# A nanobody against a helical surface of mixed polarity

A binder at this site has to cover nonpolar side chains while accommodating the charges around them. The target is a glycoside hydrolase family 20 zincin-like fold domain-containing protein from Muribaculum intestinale. Its helices present aromatic and aliphatic groups alongside arginines and carboxylates, which are costly to remove from water without a polar partner. All structures and outcomes here are computed predictions, and none has been measured.

Target sequence: MQGQITLVRDGKPQSRIVVNSDSPVDRRAADLLQDFVGRISDAKLPVVESKKLKKGDVVIGQGSTEGLTEDGFRLADGDGILYISSGGDKGTFNGVVQLLEDYLGVQYYAADAEDESLQFIVYNHF

Starting nanobody sequence: QVQLVESGGGLVQVGGSLRLSCVVSGSISDLFLIGWYRQAPGKRREMVADILVLNLIFYAGSVKGRFTISRDNAKKTSYLQMNNVKPEDTGVYYCRLYTVYDYWGQGTQVTVSS

Modelled complex:
């Protein structure tokens, strides 16, 4: 199932980056996403811990890992929440890298000058 | 083991040019984010330029239009072309490779003389 999550609209954050784990890799993934979204859009997405997830959240280190290899990751939409999960210890970082390369990079170069939204399309990477 | 080795630093006159190189060695095949940072005496290390694997490039405002970052993936090398250098460009220039780990080189000194 493909979904679309808006990270930034009209220069204002629309998403939170949620990290509930103690994983240094999950923290680095969150920091990378925050940094590059900031460079692209001048908006700083907050990085938070929250057990109450809400639509628009980007959750790093949670979500289904079914079928993933040790190096695998998944970018999946669940009820308007983006989950970035990993089959092993490092996949969340790779998932954010994939997000930045395939979706944010495309939006950055091909973005409509009238639309200040930053969006992506969700998929799995086995 | 991953190592980053900077080279090409030295003394350069104001308005001159210098080209820095960063060679990445070790068991890493992807150079997702490679960048150049610098540190002047008494100041914090600051970003100069970053380049992603798909050639998205970001520059610090103070060097935009004067410096150019590039890379050659076959040689695992990043370059920083410094043109029209200014006294404030003086400092130690560090190569950074950002993966699941954060790797830094030893640095190369650039000194801009008037």
């Amino acid at each position: 199932m493909q979904g679309q999550i808006t990270l930034v609209r009209d220069g204002k954050p629309q998403s939170r980056i949620v990290v509930n784990s103690d994983s240094p890799v999950d923290r680095r993934a969150a920091d990378l996403l925050q940094d590059f979204v900031g460079r692209i859009s001048d908006a700083k997405l907050p990085v938070v811990e929250s057990k109450k997830l809400k639509k628009g959240d980007v959750v790093i280190g949670q979500g289904s890992t079914e079928g993933l290899t040790e190096d695998g990751f998944r970018l999946a939409d669940g009820d308007g929440i983006l989950y970035i999960s990993s089959g092993g210890d490092k996949g969340t970082f790779n998932g954010v890298v994939q997000l930045l390369e395939d979706y944010l990079g495309v939006q950055y170069y091909a973005a409509d000058a009238e639309d200040e939204s930053l969006q992506f399309i969700v998929y799995n990477h086995f | 083991q991953v190592q980053l080795v900077e080279s090409g630093g030295g003394l350069v006159q104001v308005g001159g040019s210098l080209r820095l190189s960063c060679v990445v060695s070790g068991s890493i095949s992807d150079l997702f984010l490679i960048g150049w940072y610098r540190q002047a005496p008494g100041k914090r290390r600051e970003m100069v330029a970053d380049i992603l694997v798909l050639n998205l490039i970001f520059y610090a405002g103070s060097v935009k239009g004067r410096f150019t970052i590039s890379r050659d993936n076959a040689k695992k090398t990043s370059y920083l072309q410094m043109n029209n250098v200014k006294p404030e460009d003086t400092g130690v220039y560090y190569c950074r490779l950002y993966t699941v780990y954060d790797y830094w080189g030893q640095g190369t000194q650039v000194t801009v003389s008037s």

Residues are numbered sequentially along each chain, without an antibody numbering scheme. The starting nanobody is the first working design, and each new design is made from the current working design and compared with it.

## The charged margins and the nonpolar center

Leu54Arg + Tyr98Glu yields a predicted gain. In CDR2, Leu54 only rests against the target's Glu101, whereas arginine adds a backbone hydrogen bond there and a salt bridge to the target's Asp102. In CDR3, Glu98 trades tyrosine's packing against the target's Arg28, Leu32 and Phe93 for a salt bridge to Arg28. Both changes complement a target charge, a plausible source of the gain, and both are carried forward.

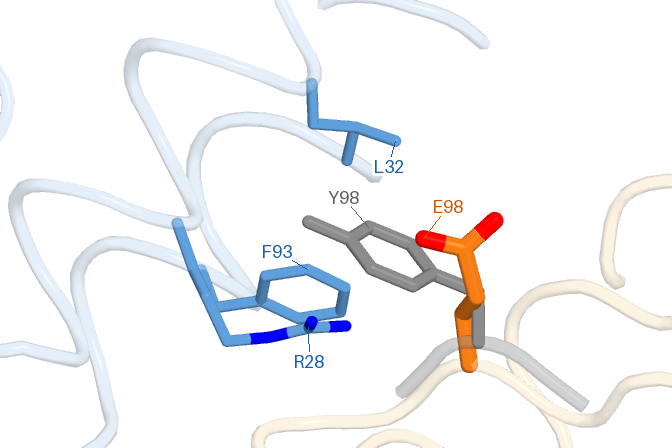
Tyr98Glu beside Arg28, Leu32 and Phe93, with the old side chain gray, the new one orange and target residues blue. In every panel, a dashed line is a polar contact in that particular model; the description keeps to bonds found in a majority of the models.

With Leu31Phe + Leu52Phe + Thr99Ser, the modelled interface improves. Leu31 in CDR1 has no stable contact, but phenylalanine reaches the target's Phe73, Asn94 and Val97. In CDR2, Phe52 adds Val97 to leucine's contacts with Phe36, Leu100 and Glu101, so the rings probably cover the nonpolar center more fully. Ser99 preserves the backbone hydrogen bond to Arg28, whose salt bridge passes from the binder's Glu98 to its Asp102. This becomes the working design.

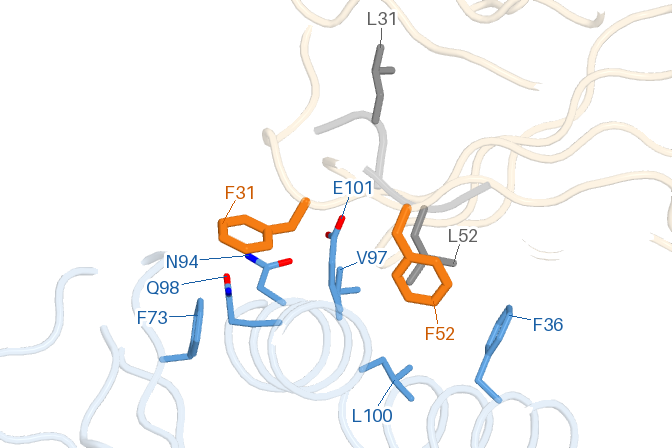
Leu52Phe and Leu31Phe with the target's Phe36, Phe73, Asn94, Val97, Leu100 and Glu101.

Glu98Phe + Asp102Tyr underperforms in silico. Phe98 meets the target's Leu32, which glutamate only grazes, and Tyr102 lies against Arg28 in place of a salt bridge. The binder's Phe31 also loses all three partners. The new aromatic contacts apparently fail to repay these losses, and the pair is dropped.

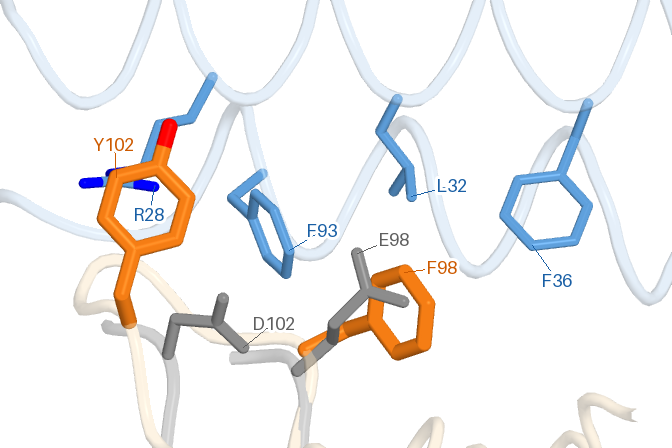
Glu98Phe and Asp102Tyr near the target's Arg28, Leu32, Phe36 and Phe93.

## The surfaces around Val97 and Phe36

Phe31Val + Phe58Trp is strongly disfavored by the calculation. Valine makes none of Phe31's contacts, probably for lack of reach. Phe58 in CDR2 spans the target's Phe36, Arg39, Ile40 and Tyr108, but the bulkier tryptophan retains only the first two. The nanobody shifts, and its Leu33 and Phe52 leave Val97.

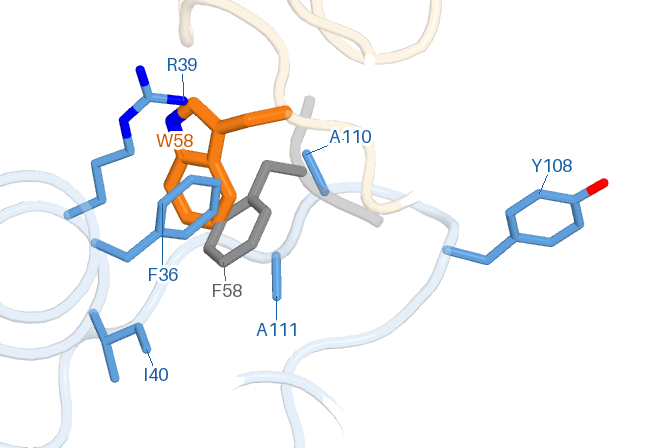
Phe58Trp with the target's Phe36, Arg39, Ile40 and Tyr108.

A large predicted loss follows Phe31Val + Phe58Leu + Asp102Asn. Val31 again finds no lasting partner, and Leu58 misses Ile40 and Tyr108 just as tryptophan does. Neutral Asn102 gives up the salt bridge to Arg28, and the binder's Asp50 loses its own to Arg39 as the pose changes. No single change can be assigned the cost.

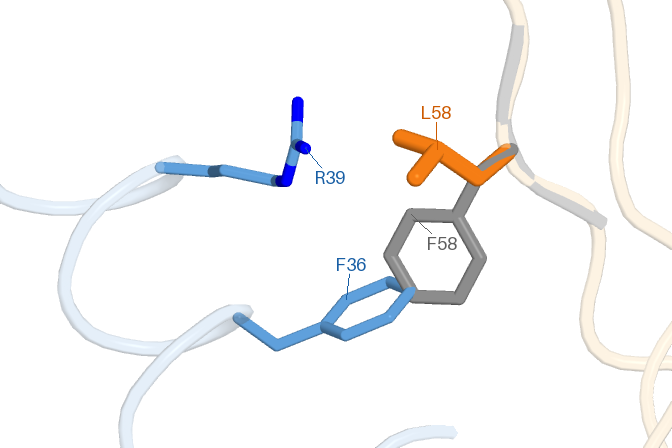
Phe58Leu beside the target's Phe36 and Arg39, with the old binder laid onto the new pose.

Phe31Leu + Arg54Lys leaves predicted binding essentially unchanged. Leu31 keeps only Val97 of the ring's three partners. Lys54 retains the backbone hydrogen bond to Glu101 and the salt bridge to the target's Asp102, but not the one arginine now also makes with Glu101. A long nonpolar group at 31 and a cation at 54 seem sufficient here, though the working design keeps phenylalanine and arginine.

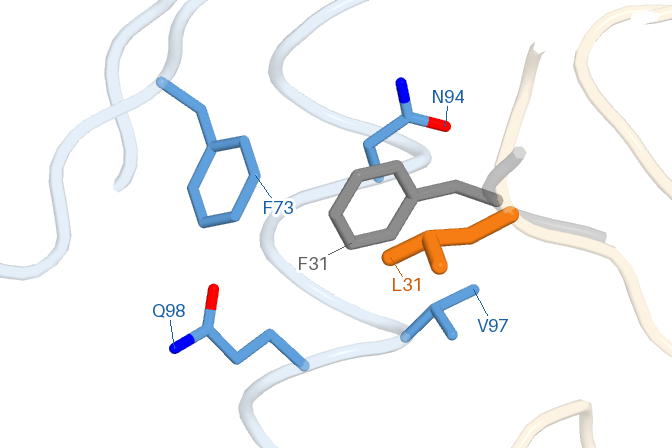
Phe31Leu with the target's Phe73, Asn94, Val97 and Gln98.

## The Arg28 and Tyr109 flanks

With Ser29Phe + Ser99Glu, the modelled interface deteriorates sharply. Ser29 in CDR1 only brushes the target's Asn94, and phenylalanine does no more at Lys90. Glu99 skims Phe93 and loses serine's backbone hydrogen bond to Arg28, while the binder's Phe31 disengages. The larger side chains may disturb the loops, and an acid near Arg28 is evidently no guarantee of a salt bridge.

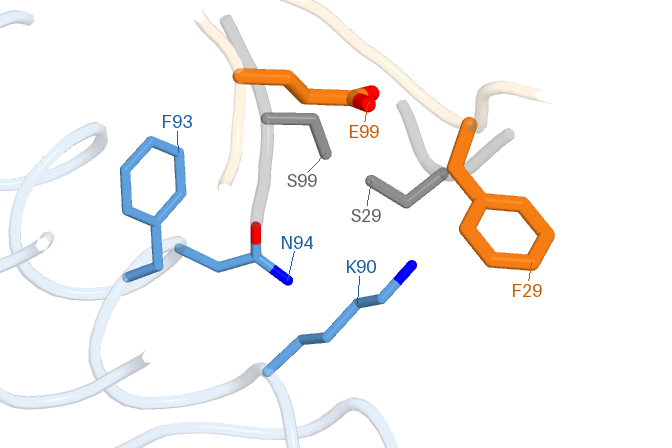
Ser99Glu and Ser29Phe near the target's Lys90, Phe93 and Asn94.

Phe31Ile + Leu56Val is predicted to bind far more weakly. Ile31 holds no steady contact. In CDR2, Leu56 lies across the target's Leu100, Glu101, Gly105 and Tyr109, while valine meets Leu104 and Tyr108 in a displaced pose. Both new residues branch close to the backbone, which may suit these positions poorly despite their hydrophobicity.

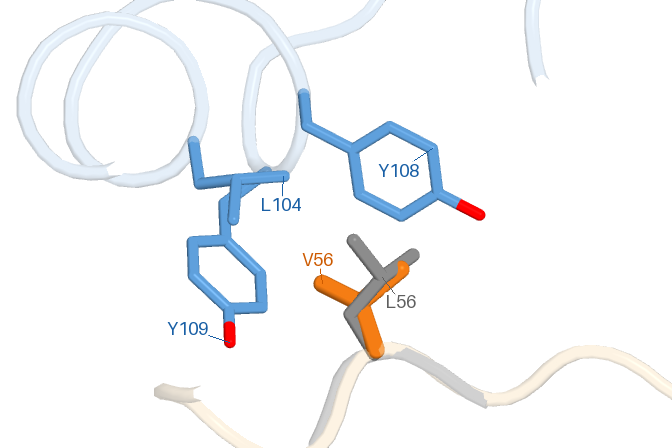
Leu56Val with the target's Leu104, Tyr108 and Tyr109, the old binder laid onto the new pose.

The calculation heavily disfavors Phe31Gly + Val100His + Asp102Phe. Glycine forfeits all of Phe31's packing. In CDR3, His100 keeps valine's contacts with the target's Val25 and Lys90 and its backbone hydrogen bond to Arg28, but loses Phe93. Phe102 touches Arg28 without balancing its charge. Nonpolar and ionic losses probably add up.

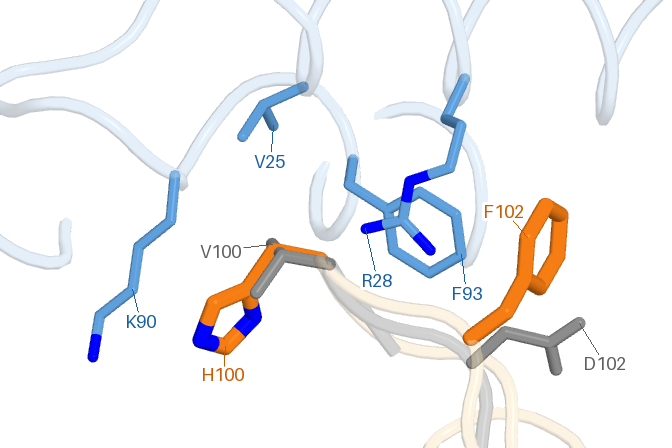
Val100His and Asp102Phe with the target's Val25, Arg28, Lys90 and Phe93.

## The helix bearing Phe36 and Arg39

Asp50Asn + Phe58Leu brings a predicted loss. Asn50 in CDR2 still touches the target's Phe36, but an amide cannot replace aspartate's salt bridge to Arg39. Leu58 keeps only Phe36 of the ring's four partners. Arg39 thus loses both a counter-charge and an aromatic neighbor, either of which could matter.

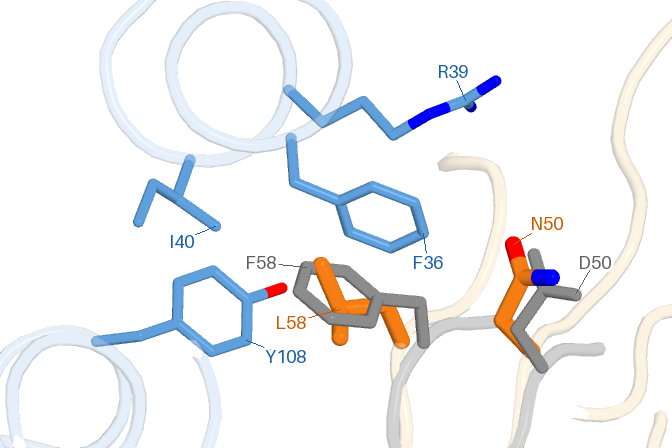
Phe58Leu and Asp50Asn beside the target's Phe36, Arg39, Ile40 and Tyr108.

Phe31Leu + Leu33Tyr + Phe58Ala underperforms by a wide margin in silico. Leu31 has no stable contact this time. Leu33 in CDR1 touches the target's Phe36 and Val97, but tyrosine only grazes Arg39, as does the short Ala58. Since Leu31 is tolerated alongside Lys54, suspicion falls mainly on positions 33 and 58.

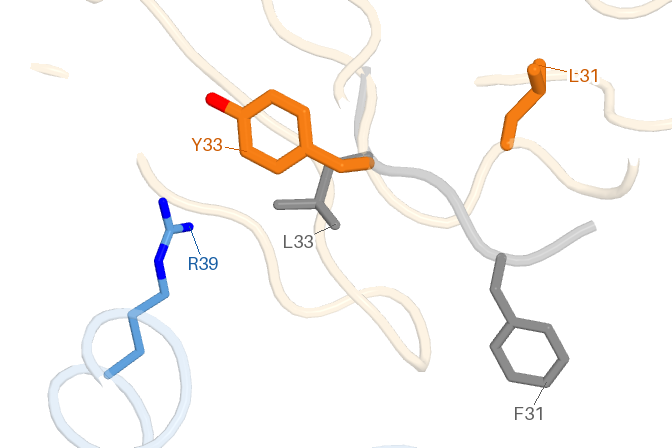
Phe31Leu and Leu33Tyr with the target's Arg39, the old binder laid onto the new pose.

For Leu33Trp + Val53His, the predicted loss is severe. The working design has Leu33 against Phe36 and Val97, and a backbone hydrogen bond from Val53 in CDR2 to the target's Glu101. The variant cannot be placed reliably, so its contacts are unknown. Crowding by tryptophan would fit the result with Tyr33, but remains conjecture.

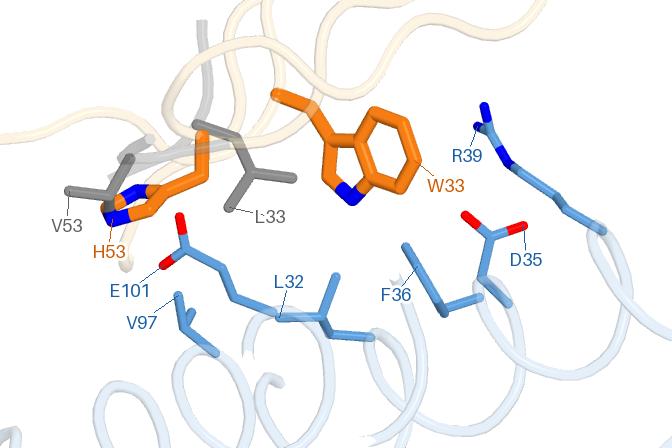
Leu33Trp and Val53His near the target's Leu32, Phe36, Arg39, Val97 and Glu101.

Phe32Asn + Leu33Val is favored by the calculation. The binder's Phe32 in CDR1 has no persistent contact at this stage, and asparagine just brushes Val97. Val33 makes only glancing contact with Phe36, less than leucine does, and a few contacts disappear elsewhere, including Val100's with the target's Phe93. The contacts do not explain the gain, though less bulk may let the loop settle more easily. Both changes enter the working design.

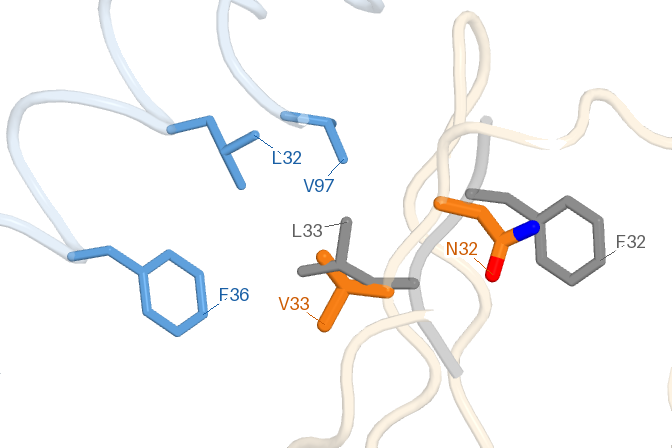
Leu33Val and Phe32Asn with the target's Leu32, Phe36 and Val97.

## The helix bearing Val97 and Glu101

Arg54Gly + Leu56Phe produces a steep predicted loss. Glycine gives up the backbone hydrogen bond to the target's Glu101 and the salt bridges to Glu101 and Asp102. Phe56 touches only Glu101, where leucine also reaches Gly105 and Tyr109. The acidic pair loses its counter-charge, a likely contributor.

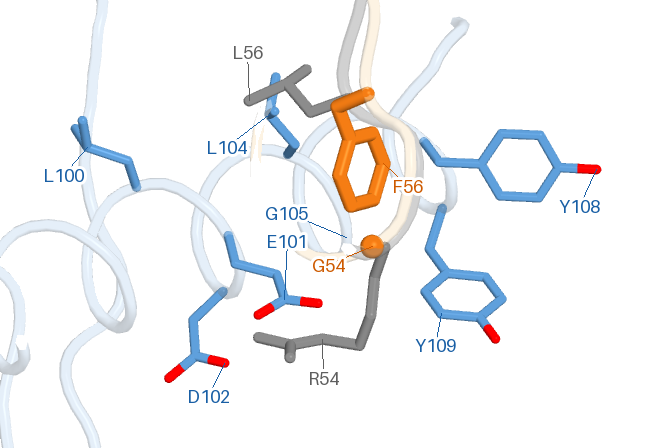
Leu56Phe and Arg54Gly with the target's Glu101, Asp102, Gly105 and Tyr109.

The modelled interface also deteriorates greatly with Arg54Val + Leu56Phe. Phe56 now contacts the target's Gly105, Tyr108 and Tyr109, but Val54 merely rests against Glu101, without arginine's polar bonds. Together with the tolerated lysine, this suggests that charge matters at 54, although Phe56 is present in both losses and may share the responsibility.

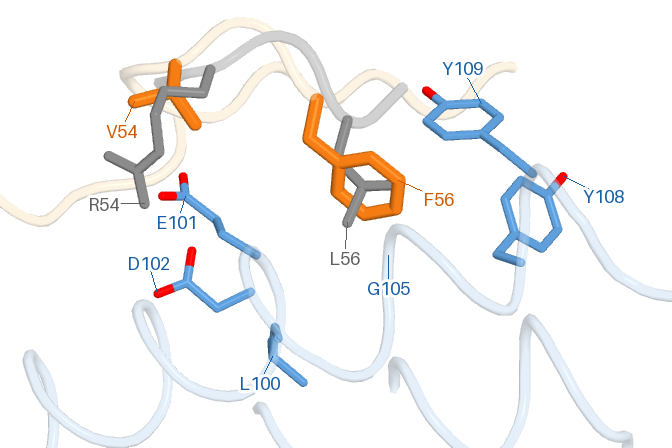
Leu56Phe and Arg54Val with the target's Glu101, Asp102, Tyr108 and Tyr109.

Phe31Leu + Phe52Leu + Ser99Thr, which restores three starting residues, is predicted to bind more weakly. Leu31 here keeps all three of the ring's partners, and Thr99 keeps the backbone hydrogen bond to Arg28. Leu52, however, loses the target's Val97, while the binder's Arg54 salt bridge and Asn55 backbone hydrogen bond to Glu101 vanish. This points to position 52 without isolating it.

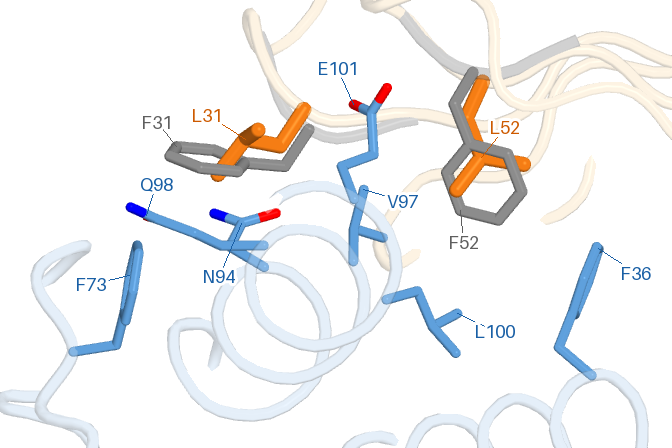
Phe31Leu and Phe52Leu with the target's Phe36, Phe73, Asn94, Val97 and Glu101.

## The assembled interface

The best design carries Leu31Phe + Phe32Asn + Leu33Val + Leu52Phe + Leu54Arg + Tyr98Glu + Thr99Ser. It far outperforms the starting nanobody in silico, and its interface is predicted with confidence.

Final nanobody sequence: QVQLVESGGGLVQVGGSLRLSCVVSGSISDFNVIGWYRQAPGKRREMVADIFVRNLIFYAGSVKGRFTISRDNAKKTSYLQMNNVKPEDTGVYYCRLESVYDYWGQGTQVTVSS

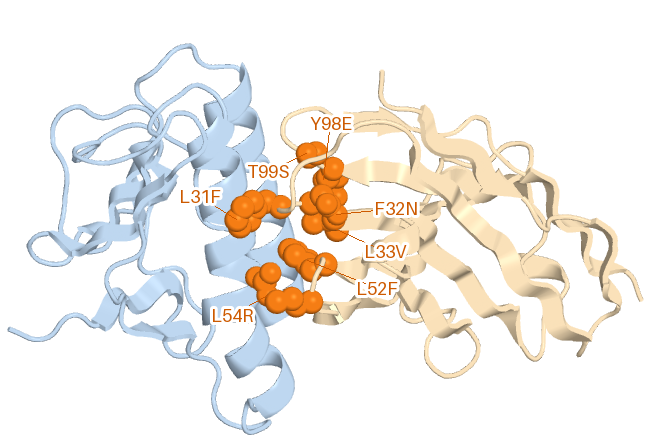
The whole final complex, with the target pale blue, the binder pale orange and side chains that differ from the start as orange spheres.

The predictions favor a nonpolar center with matched charges at its edges. Phenylalanines at binder positions 31, 52 and 58 cover the target surface that includes Phe73, Val97, Phe36 and Tyr108, with leucine sometimes adequate at 31. Leu56 suits the surface by Gly105 and Tyr109, and compact residues are favored at 32 and 33.

At the edges, the calculation prefers arginine or lysine at 54, facing the target's Glu101 and Asp102, and aspartate at 50, facing Arg39. In CDR3, Ser99 and Val100 hold Arg28 through backbone hydrogen bonds. The best design also keeps the acids at 98 and 102, although neither forms a steady salt bridge in its model.

The predictions advise against glycine, valine or isoleucine at 31, aromatic bulk at 33, replacing Leu56 or Phe58, glutamate at 99, and removing the charges at 50, 54 or 102. Every change was tested in combination, so each of these preferences is an inference from several residues changing together.